# A minibinder against a DUF1667 domain-containing protein

The site on this DUF1667 domain-containing protein from Eubacteriales posed a problem of mixed chemistry. Its strands presented hydroxyl and backbone groups, close to hydrophobic side chains and long, charged ones. A binder had to cover the nonpolar surface while offering new partners to any polar groups it cut off from water.

Target sequence: METKKIICIICPQGCEVTVCGDKSSRTVESIKGFGCKRGKTYAENEFFAPVRILTSSVKTINKQVPLVAVRTSKPIPKELLFAGMEEIKRLVVDKVNSGDVIVPNFLGTGADLIASGSVE

Starting minibinder, 74 residues: GNYGYYTYEDLKFAVWNLADIFEENAKVAYEFAKKIRIELKYIKKYNKEFKEEKILKLIAKFEDLYEKIKKEVQ

Predicted structure:
């Protein structure tokens, strides 16, 4: 049984939602402080399985534009953020367009690592 | 037009990523922060839009967080 306070980011109101539950049985004992249904759902998801968009840069061989911005195509598990940064450090690209997939199925998550900028 | 550097959104996610990591492990956060700081040197050098106020605010937030992490590890 565990209690967490989660700041909802769904709307500008920024509700502080308190979730008490058991992650092993995936049950909620109580949830308080949400201002809407979307905020309740957000807080439940954040309690059980926090996820994040990972954003970083990849080296290019282009001296004029030595870095290109990248991000995951969808949220990945929060615990994989550091491992993701280490993998990105090893990458070098030549030419990419925004939206191009650089690494499919990044870290086995089902998300792709995509370019969020372009390099000619 | 080649625009390979961080946008505001990219930096926002990166700073959020750092704050998350710091909550779990200050030493791991310190290593992550050092990597972000290196990336910021490249962005400052090559991003002609770097002077936008909202980007500067995020960088200031990162620098504040970096100093807290550094003190915690030392």
């Amino acid at each position: 049984m565990e209690t967490k306070k989660i700041i909802c980011i769904i709307c500008p109101q920024g509700c502080e939602v308190t979730v008490c539950g058991d992650k092993s049985s995936r049950t909620v004992e109580s949830i308080k402080g949400f201002g809407c249904k979307r905020g309740k759902t957000y807080a439940e998801n954040e309690f059980f399985a926090p996820v994040r968009i990972l954003t970083s840069s990849v080296k290019t061989i282009n001296k004029q534009v030595p870095l290109v911005a990248v991000r995951t195509s969808k949220p990945i598990p929060k615990e994989l953020l550091f491992a993701g940064m280490e993998e990105i450090k090893r990458l070098v690209v030549d030419k990419v367009n925004s939206g191009d997939v650089i690494v499919p199925n990044f870290l086995g998550t089902g998300a792709d690592l995509i370019a969020s900028g372009s390099v000619e | 037009g080649n625009y390979g550097y961080y946008t505001y959104e990219d930096l926002k996610f990166a700073v959020w990523n750092l704050a998350d990591i710091f909550e779990e492990n200050a030493k791991v956060a310190y290593e992550f922060a050092k990597k972000i700081r290196i990336e910021l040197k490249y962005i400052k050098k090559y991003n002609k839009e770097f002077k936008e106020e909202k980007i500067l605010k995020l960088i200031a937030k990162f620098e504040d967080l970096y100093e807290k992490i550094k003190k915690e590890v030392q």

All structures and outcomes described here were computed, and none was measured in an experiment.

The starting design met the target with an N-terminal loop and two helices, and served as the first lead. Each mutant carried one substitution in the binder and was compared with the current lead from which it was made.

## Where the two helices met the target

The first mutant carried W16R in helix 1, where the tryptophan had rested against target I9 and R52. Predicted binding dropped sharply, and the lead was unchanged. The mutant could not be placed reliably on the target, so there were no new contacts to read. The starting interface may have depended on the packing of the broad indole ring.

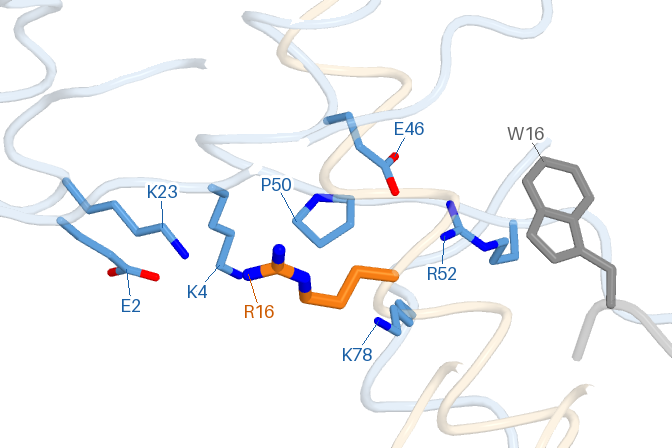
W16R overlaid on the earlier design's pose, with the old side chain in gray, the new one in orange, and target residues including E46, R52 and K78 in blue. Here and below, any dashes link polar atoms that lie close in one sampled model; the text counts only contacts that most of the models share.

N17F replaced a helix 1 asparagine that hydrogen-bonded to the backbone of target I53 and lay against L54. The substitution appeared to leave predicted affinity far lower, and it was discarded. No dependable complex emerged. A phenyl ring cannot make an amide's hydrogen bonds, and it was probably also too bulky for a position so near the target's main chain.

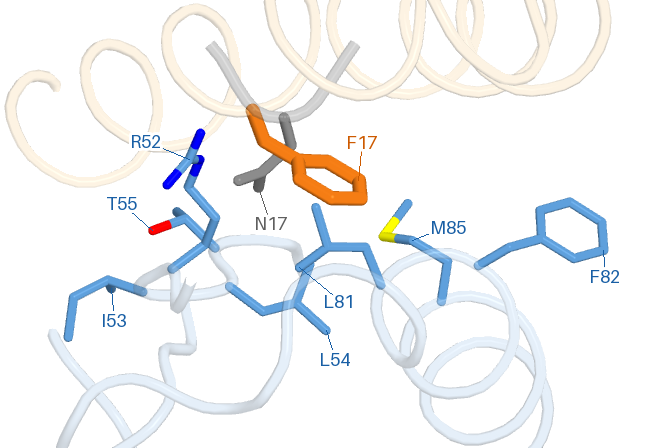
N17F overlaid on the earlier pose, with target residues including I53, L54 and T55.

Binding was next evaluated for E39L, which removed a hydrogen bond between helix 2 and target S57. It hurt modelled binding badly, so E39 stayed. The binding mode was left uncertain, but a likely cost was that leucine offered the serine no polar partner.

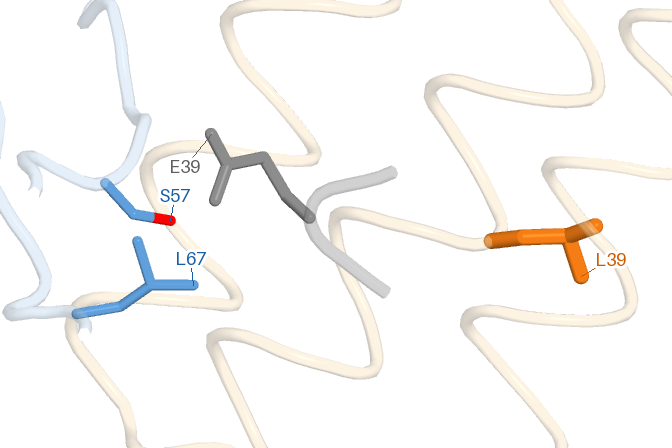
E39L superimposed on the earlier pose, beside target S57 and L67.

W16K put lysine in place of the tryptophan that touched target I9 and R52. In this mutant the computed interaction was greatly weakened, and the starting design remained the lead. No trustworthy pose was found. Lysine presumably gave up the ring's packing without gaining enough in return, while bringing a positive charge near R52.

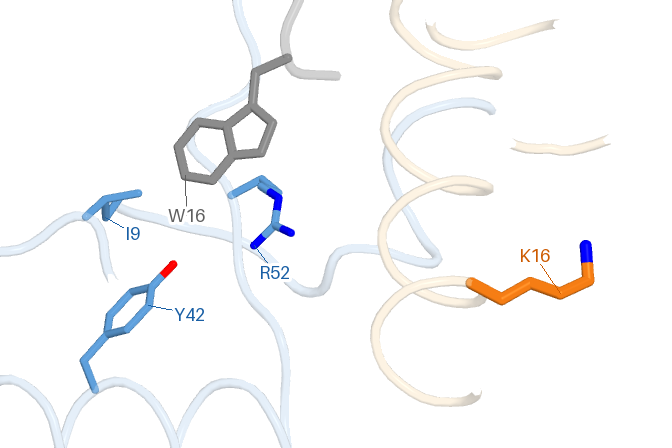
W16K overlaid on the earlier pose, with target I9, Y42 and R52.

## Helix 2 and the binder's loops

F32E exchanged a helix 2 phenylalanine, which lay against target M85, for glutamate. The binder bearing it was predicted to engage the target more tightly than the current lead, and took its place. E32 kept the M85 contact and added a hydrogen bond to target S56, while binder I21 and N25 both settled against target F82. Glutamate seemed to suit this boundary between surfaces, with methylenes for the methionine and a carboxylate for the serine. The new packing on F82 may have supplied part of the gain.

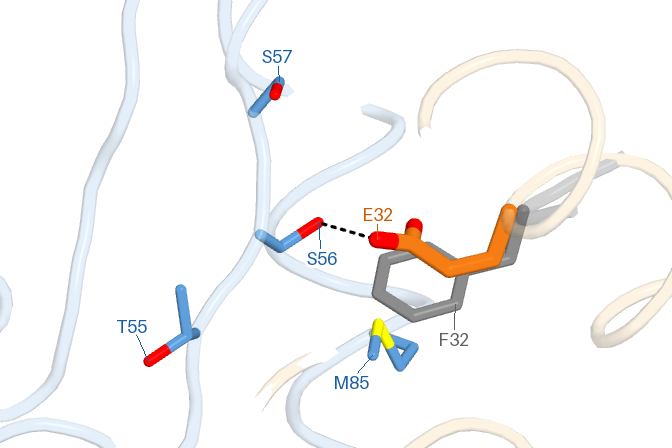
F32E with the old binder laid onto the new pose, showing target T55, S56, S57 and M85.

N2D altered the N-terminal loop, where the asparagine leaned on target V65. For this binder, the substitution hindered predicted binding and was not kept. D2 only grazed target S118. Binder Y6 gained a hydrogen bond to the backbone of target S56 but lost its packing against T55. A carboxylate was plausibly less comfortable than a neutral amide beside the valine and the nearby acidic target residue E120.

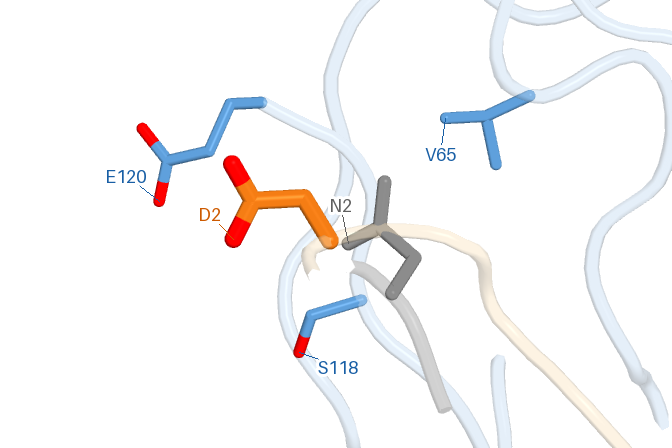
N2D with target V65, S118 and E120.

E39R was tried on helix 2, where the glutamate now made only faint contact with target S57 and L67. Binding fell steeply in the prediction, and the lead stood. No reliable complex was obtained, and the loss of such faint contacts did not explain so large an effect. Arginine may have been too long for the space, or poorly suited by its positive charge.

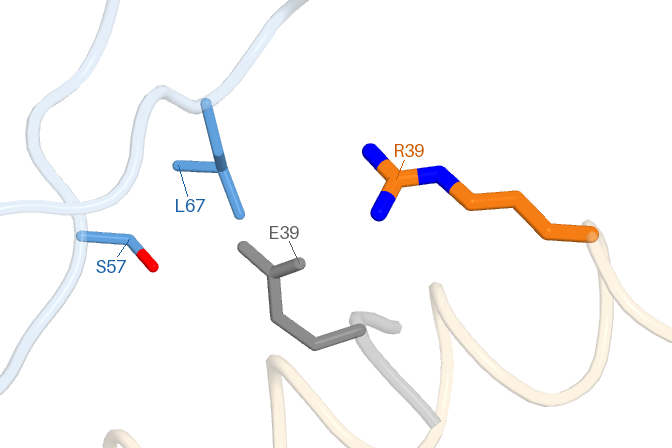
E39R overlaid on the earlier pose, near target S57 and L67.

N25Y changed the loop between the helices, at an asparagine that touched target F82. It seemed to leave computed affinity much lower, so N25 was retained. The mutant had no well-defined placement. Although an aromatic ring can pair well with phenylalanine, this one may have lacked room, or the loop may have needed asparagine to make its turn.

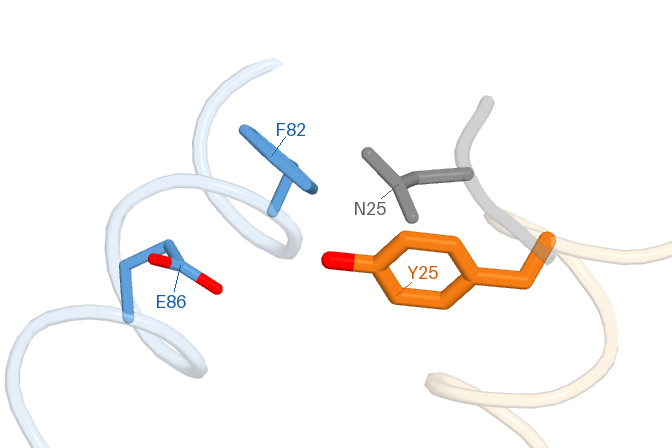
N25Y superimposed on the earlier pose, with target F82 and E86.

## Helix 1 and the loop leading into it

W16R was evaluated again, now in the lead containing E32, where the tryptophan still lay against target I9 and R52. This time it helped predicted binding and was carried forward. R16 hydrogen-bonded to target Y42, formed a salt bridge with E46, and packed against R52 despite their like charges. Those polar partners probably outweighed the repulsion and the loss of the I9 contact. The two W16R mutants differed only at position 32, which suggested that arginine paid off once F32E had adjusted or steadied the way the binder sat.

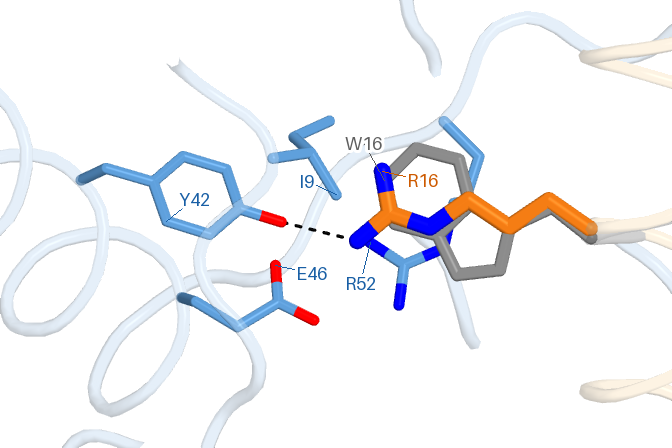
W16R with target I9, Y42, E46 and R52.

Y6M replaced a loop tyrosine that packed against target T55, S56 and A69 and hydrogen-bonded to S57 and the S56 backbone. In this mutant the modelled interaction was severely weakened, and Y6 stayed. Methionine still touched S56 and A69 but made neither hydrogen bond.

Helix 1 also rearranged its contacts. Binder D10 and A14 gained backbone hydrogen bonds to target T55, and F13 packed there in place of D10. Binder N17 lost its hold on target L54 and the T55 backbone. The tyrosine therefore seemed to help position the helix as well as grip the strand.

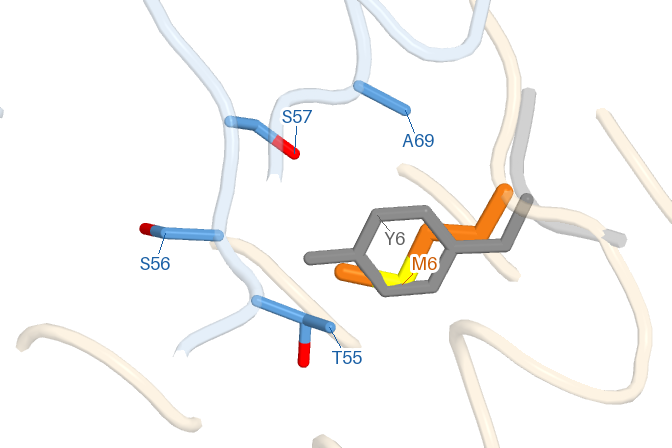
Y6M with target T55, S56, S57 and A69.

D10W placed a large ring in helix 1, where aspartate had touched target T55 and formed a salt bridge with R71. This binder was expected to engage the target less tightly than the current lead, and was set aside. W10 packed against target T55 and A69 and bonded to the S56 backbone, while binder F13 gained contact with T55. Binder Y6, however, lost its own bond to that backbone and its packing on T55 and S56. The tryptophan apparently took over contacts the tyrosine already made, at the price of the salt bridge.

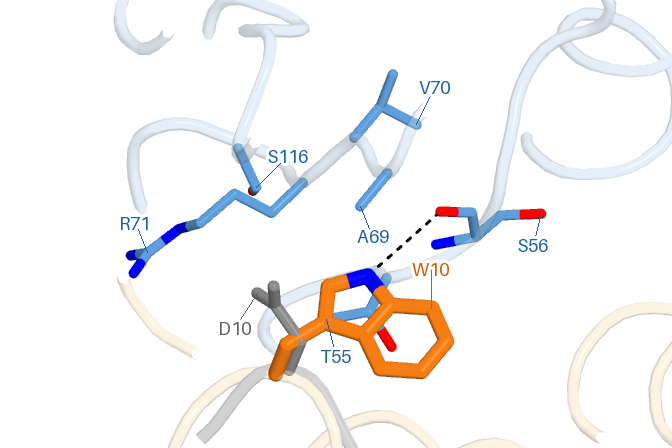
D10W with target residues including T55, S56, A69 and R71.

D10S shortened the same aspartate, the partner of target T55 and R71, to a small neutral side chain. For this binder, it strongly hindered computed binding and was dropped. No credible pose resulted. A hydroxyl probably could not match either the reach or the charge of the carboxylate.

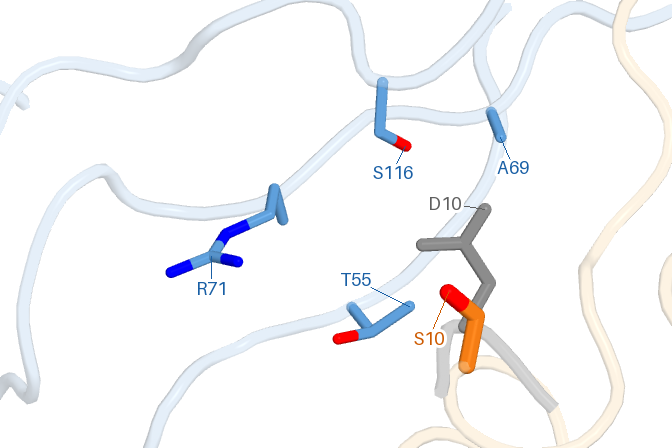
D10S with target T55, A69, R71 and S116.

## Target K78 and the T55–S57 strand

E23G was tried at a helix 1 glutamate that only brushed target K78. Predicted binding dropped a long way, and E23 was kept. The complex was too uncertain to interpret, and the slight original contact did not account for the result. Glycine favors helices poorly, so it may have loosened this end of helix 1. A longer-range attraction to K78 may also have been lost.

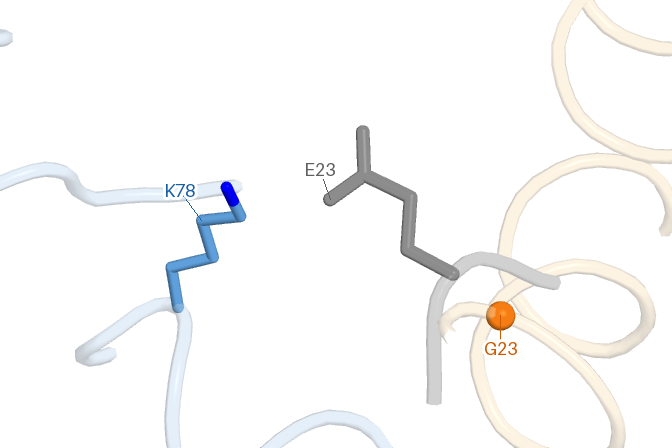
E23G overlaid on the earlier pose, with target K78.

E32L made a nonpolar residue of the helix 2 glutamate that bonded to target S56 and touched M85. It appeared to leave modelled affinity far lower, and the lead kept E32. The mutant found no convincing position on the target. Both phenylalanine and leucine had now fared worse than glutamate, which suggested that reaching S56 with a polar group mattered more than adding hydrophobic surface beside M85.

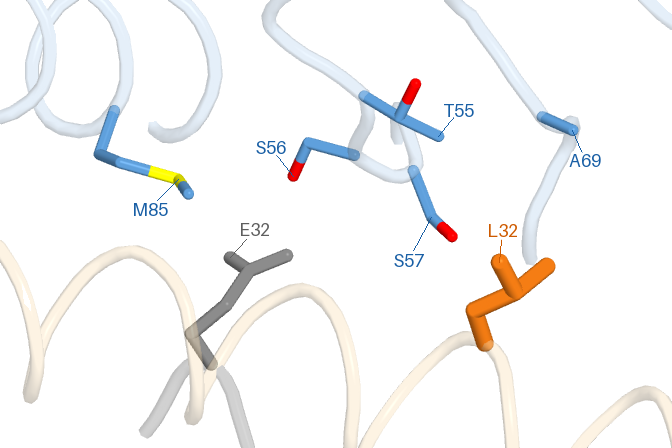
E32L overlaid on the earlier pose, with target residues including S56, S57 and M85.

Binding was evaluated for D10A, which trimmed the aspartate contacting target T55 and R71 to a methyl group. It hurt predicted binding and was not adopted. A10 scarcely reached T55 and could form no salt bridge. Every replacement tried here had removed the negative charge, a plausible common cost. Alanine may have done less harm than serine because it supports a helix better.

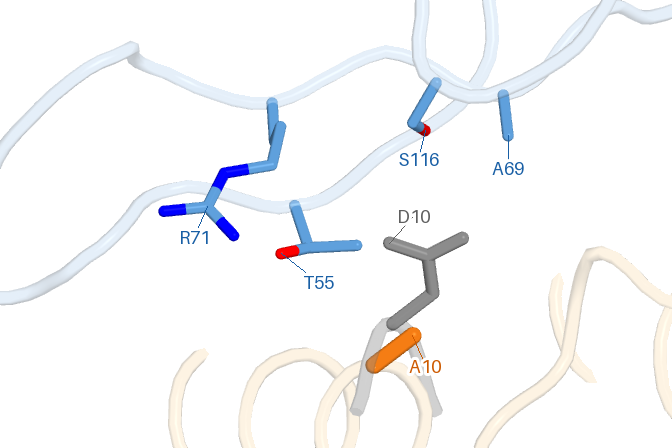
D10A with target T55, A69, R71 and S116.

A14T enlarged a helix 1 alanine that was in light contact with target T55. In this mutant the computed interaction was much weaker, so A14 remained. T14 hydrogen-bonded to T55 through both backbone and side chain, but binder Y6 lost its packing on target T55 and S56 and its bond to the S56 backbone. The branched side chain likely shifted the helix against the strand, trading the tyrosine's fit for less valuable local bonds.

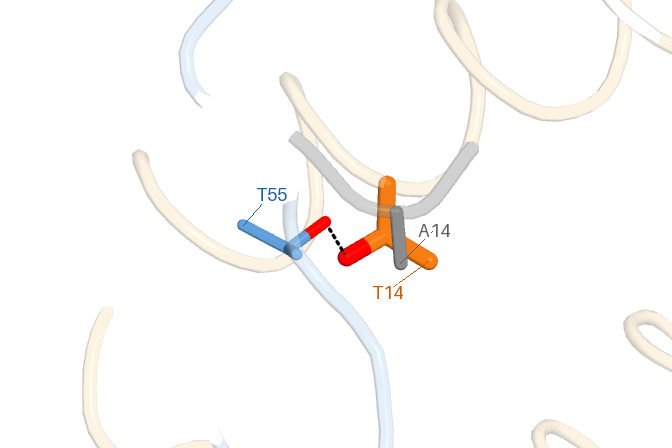
A14T with target T55.

E39Q converted the helix 2 glutamate, which in this lead hydrogen-bonded to target S57, into its amide. The binder bearing it was predicted to engage the target more tightly than the current lead, and replaced it. Q39 also bonded to S57, so the contacts alone did not explain the gain. A neutral amide may cost less to withdraw from water than a carboxylate. Unlike leucine or arginine, glutamine also preserved both the length and the polar tip of the original side chain.

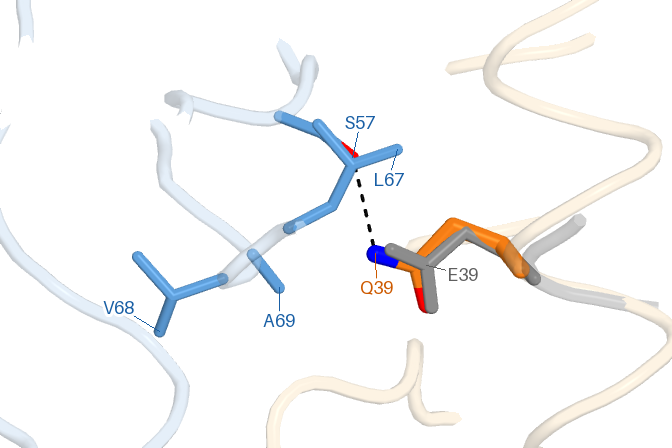
E39Q with target S57, L67, V68 and A69.

Y6P put proline in place of the loop tyrosine that covered target T55, S56 and A69 and bonded to S57 and the S56 backbone. For this binder, the substitution hindered modelled binding and was left out. P6 touched only A69, and binder Q39 lost its hydrogen bond to target S57. As with methionine, the likely cause was the loss of a side chain that could both pack and hydrogen-bond along the strand. The contacts did not make clear why proline cost less, and the two mutants came from different leads.

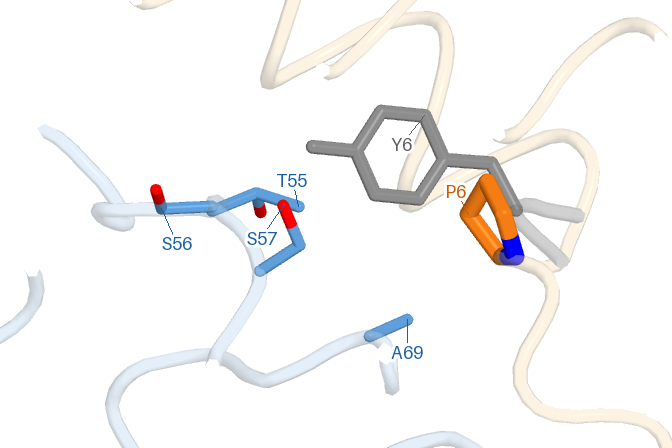
Y6P with target T55, S56, S57 and A69.

## The interface as a whole

The best design combined F32E, W16R and E39Q. It was predicted to bind far better than the starting design, and its interface was modelled with confidence.

Final sequence: GNYGYYTYEDLKFAVRNLADIFEENAKVAYEEAKKIRIQLKYIKKYNKEFKEEKILKLIAKFEDLYEKIKKEVQ

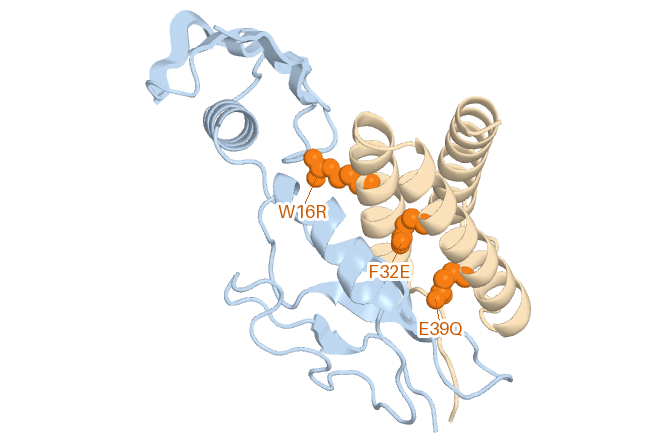
The whole final complex, with the target in pale blue, the binder in pale orange, and the side chains that differ from the start as orange spheres.

The predictions favored a binder that lined the target's T55–S57 strand with well-fitted polar groups: tyrosine at binder position 6, glutamate at 32 and glutamine at 39. Beside target T55, they preferred a small alanine at 14 and aspartate at 10, although the aspartate's salt bridge to R71 was absent from the final model. Further along helix 1, they favored asparagine at 17 for bonding to the target backbone. Arginine at 16 was preferred only with E32 present, and in the final model it kept its bond to target Y42 but not its salt bridge to E46.

Around this core, binder I21, N25 and V28 covered the hydrophobic patch around target F82, and binder D20 paired with target R52 and K78. The N-terminal loop added backbone hydrogen bonds and rested N2 on target V65. Of these supporting positions, only 2 and 25 were varied, and both did better as asparagine.

The predictions disfavored nonpolar replacements for the hydrogen-bonding residues at 6, 17, 32 and 39, and extra bulk at 10, 14 or 25. They also went against small neutral residues at 10, aspartate at 2, glycine at 23, arginine at 39 and, in the starting design, lysine at 16. New contacts were favored when they added to the existing fit, and disfavored when they displaced Y6 from the strand.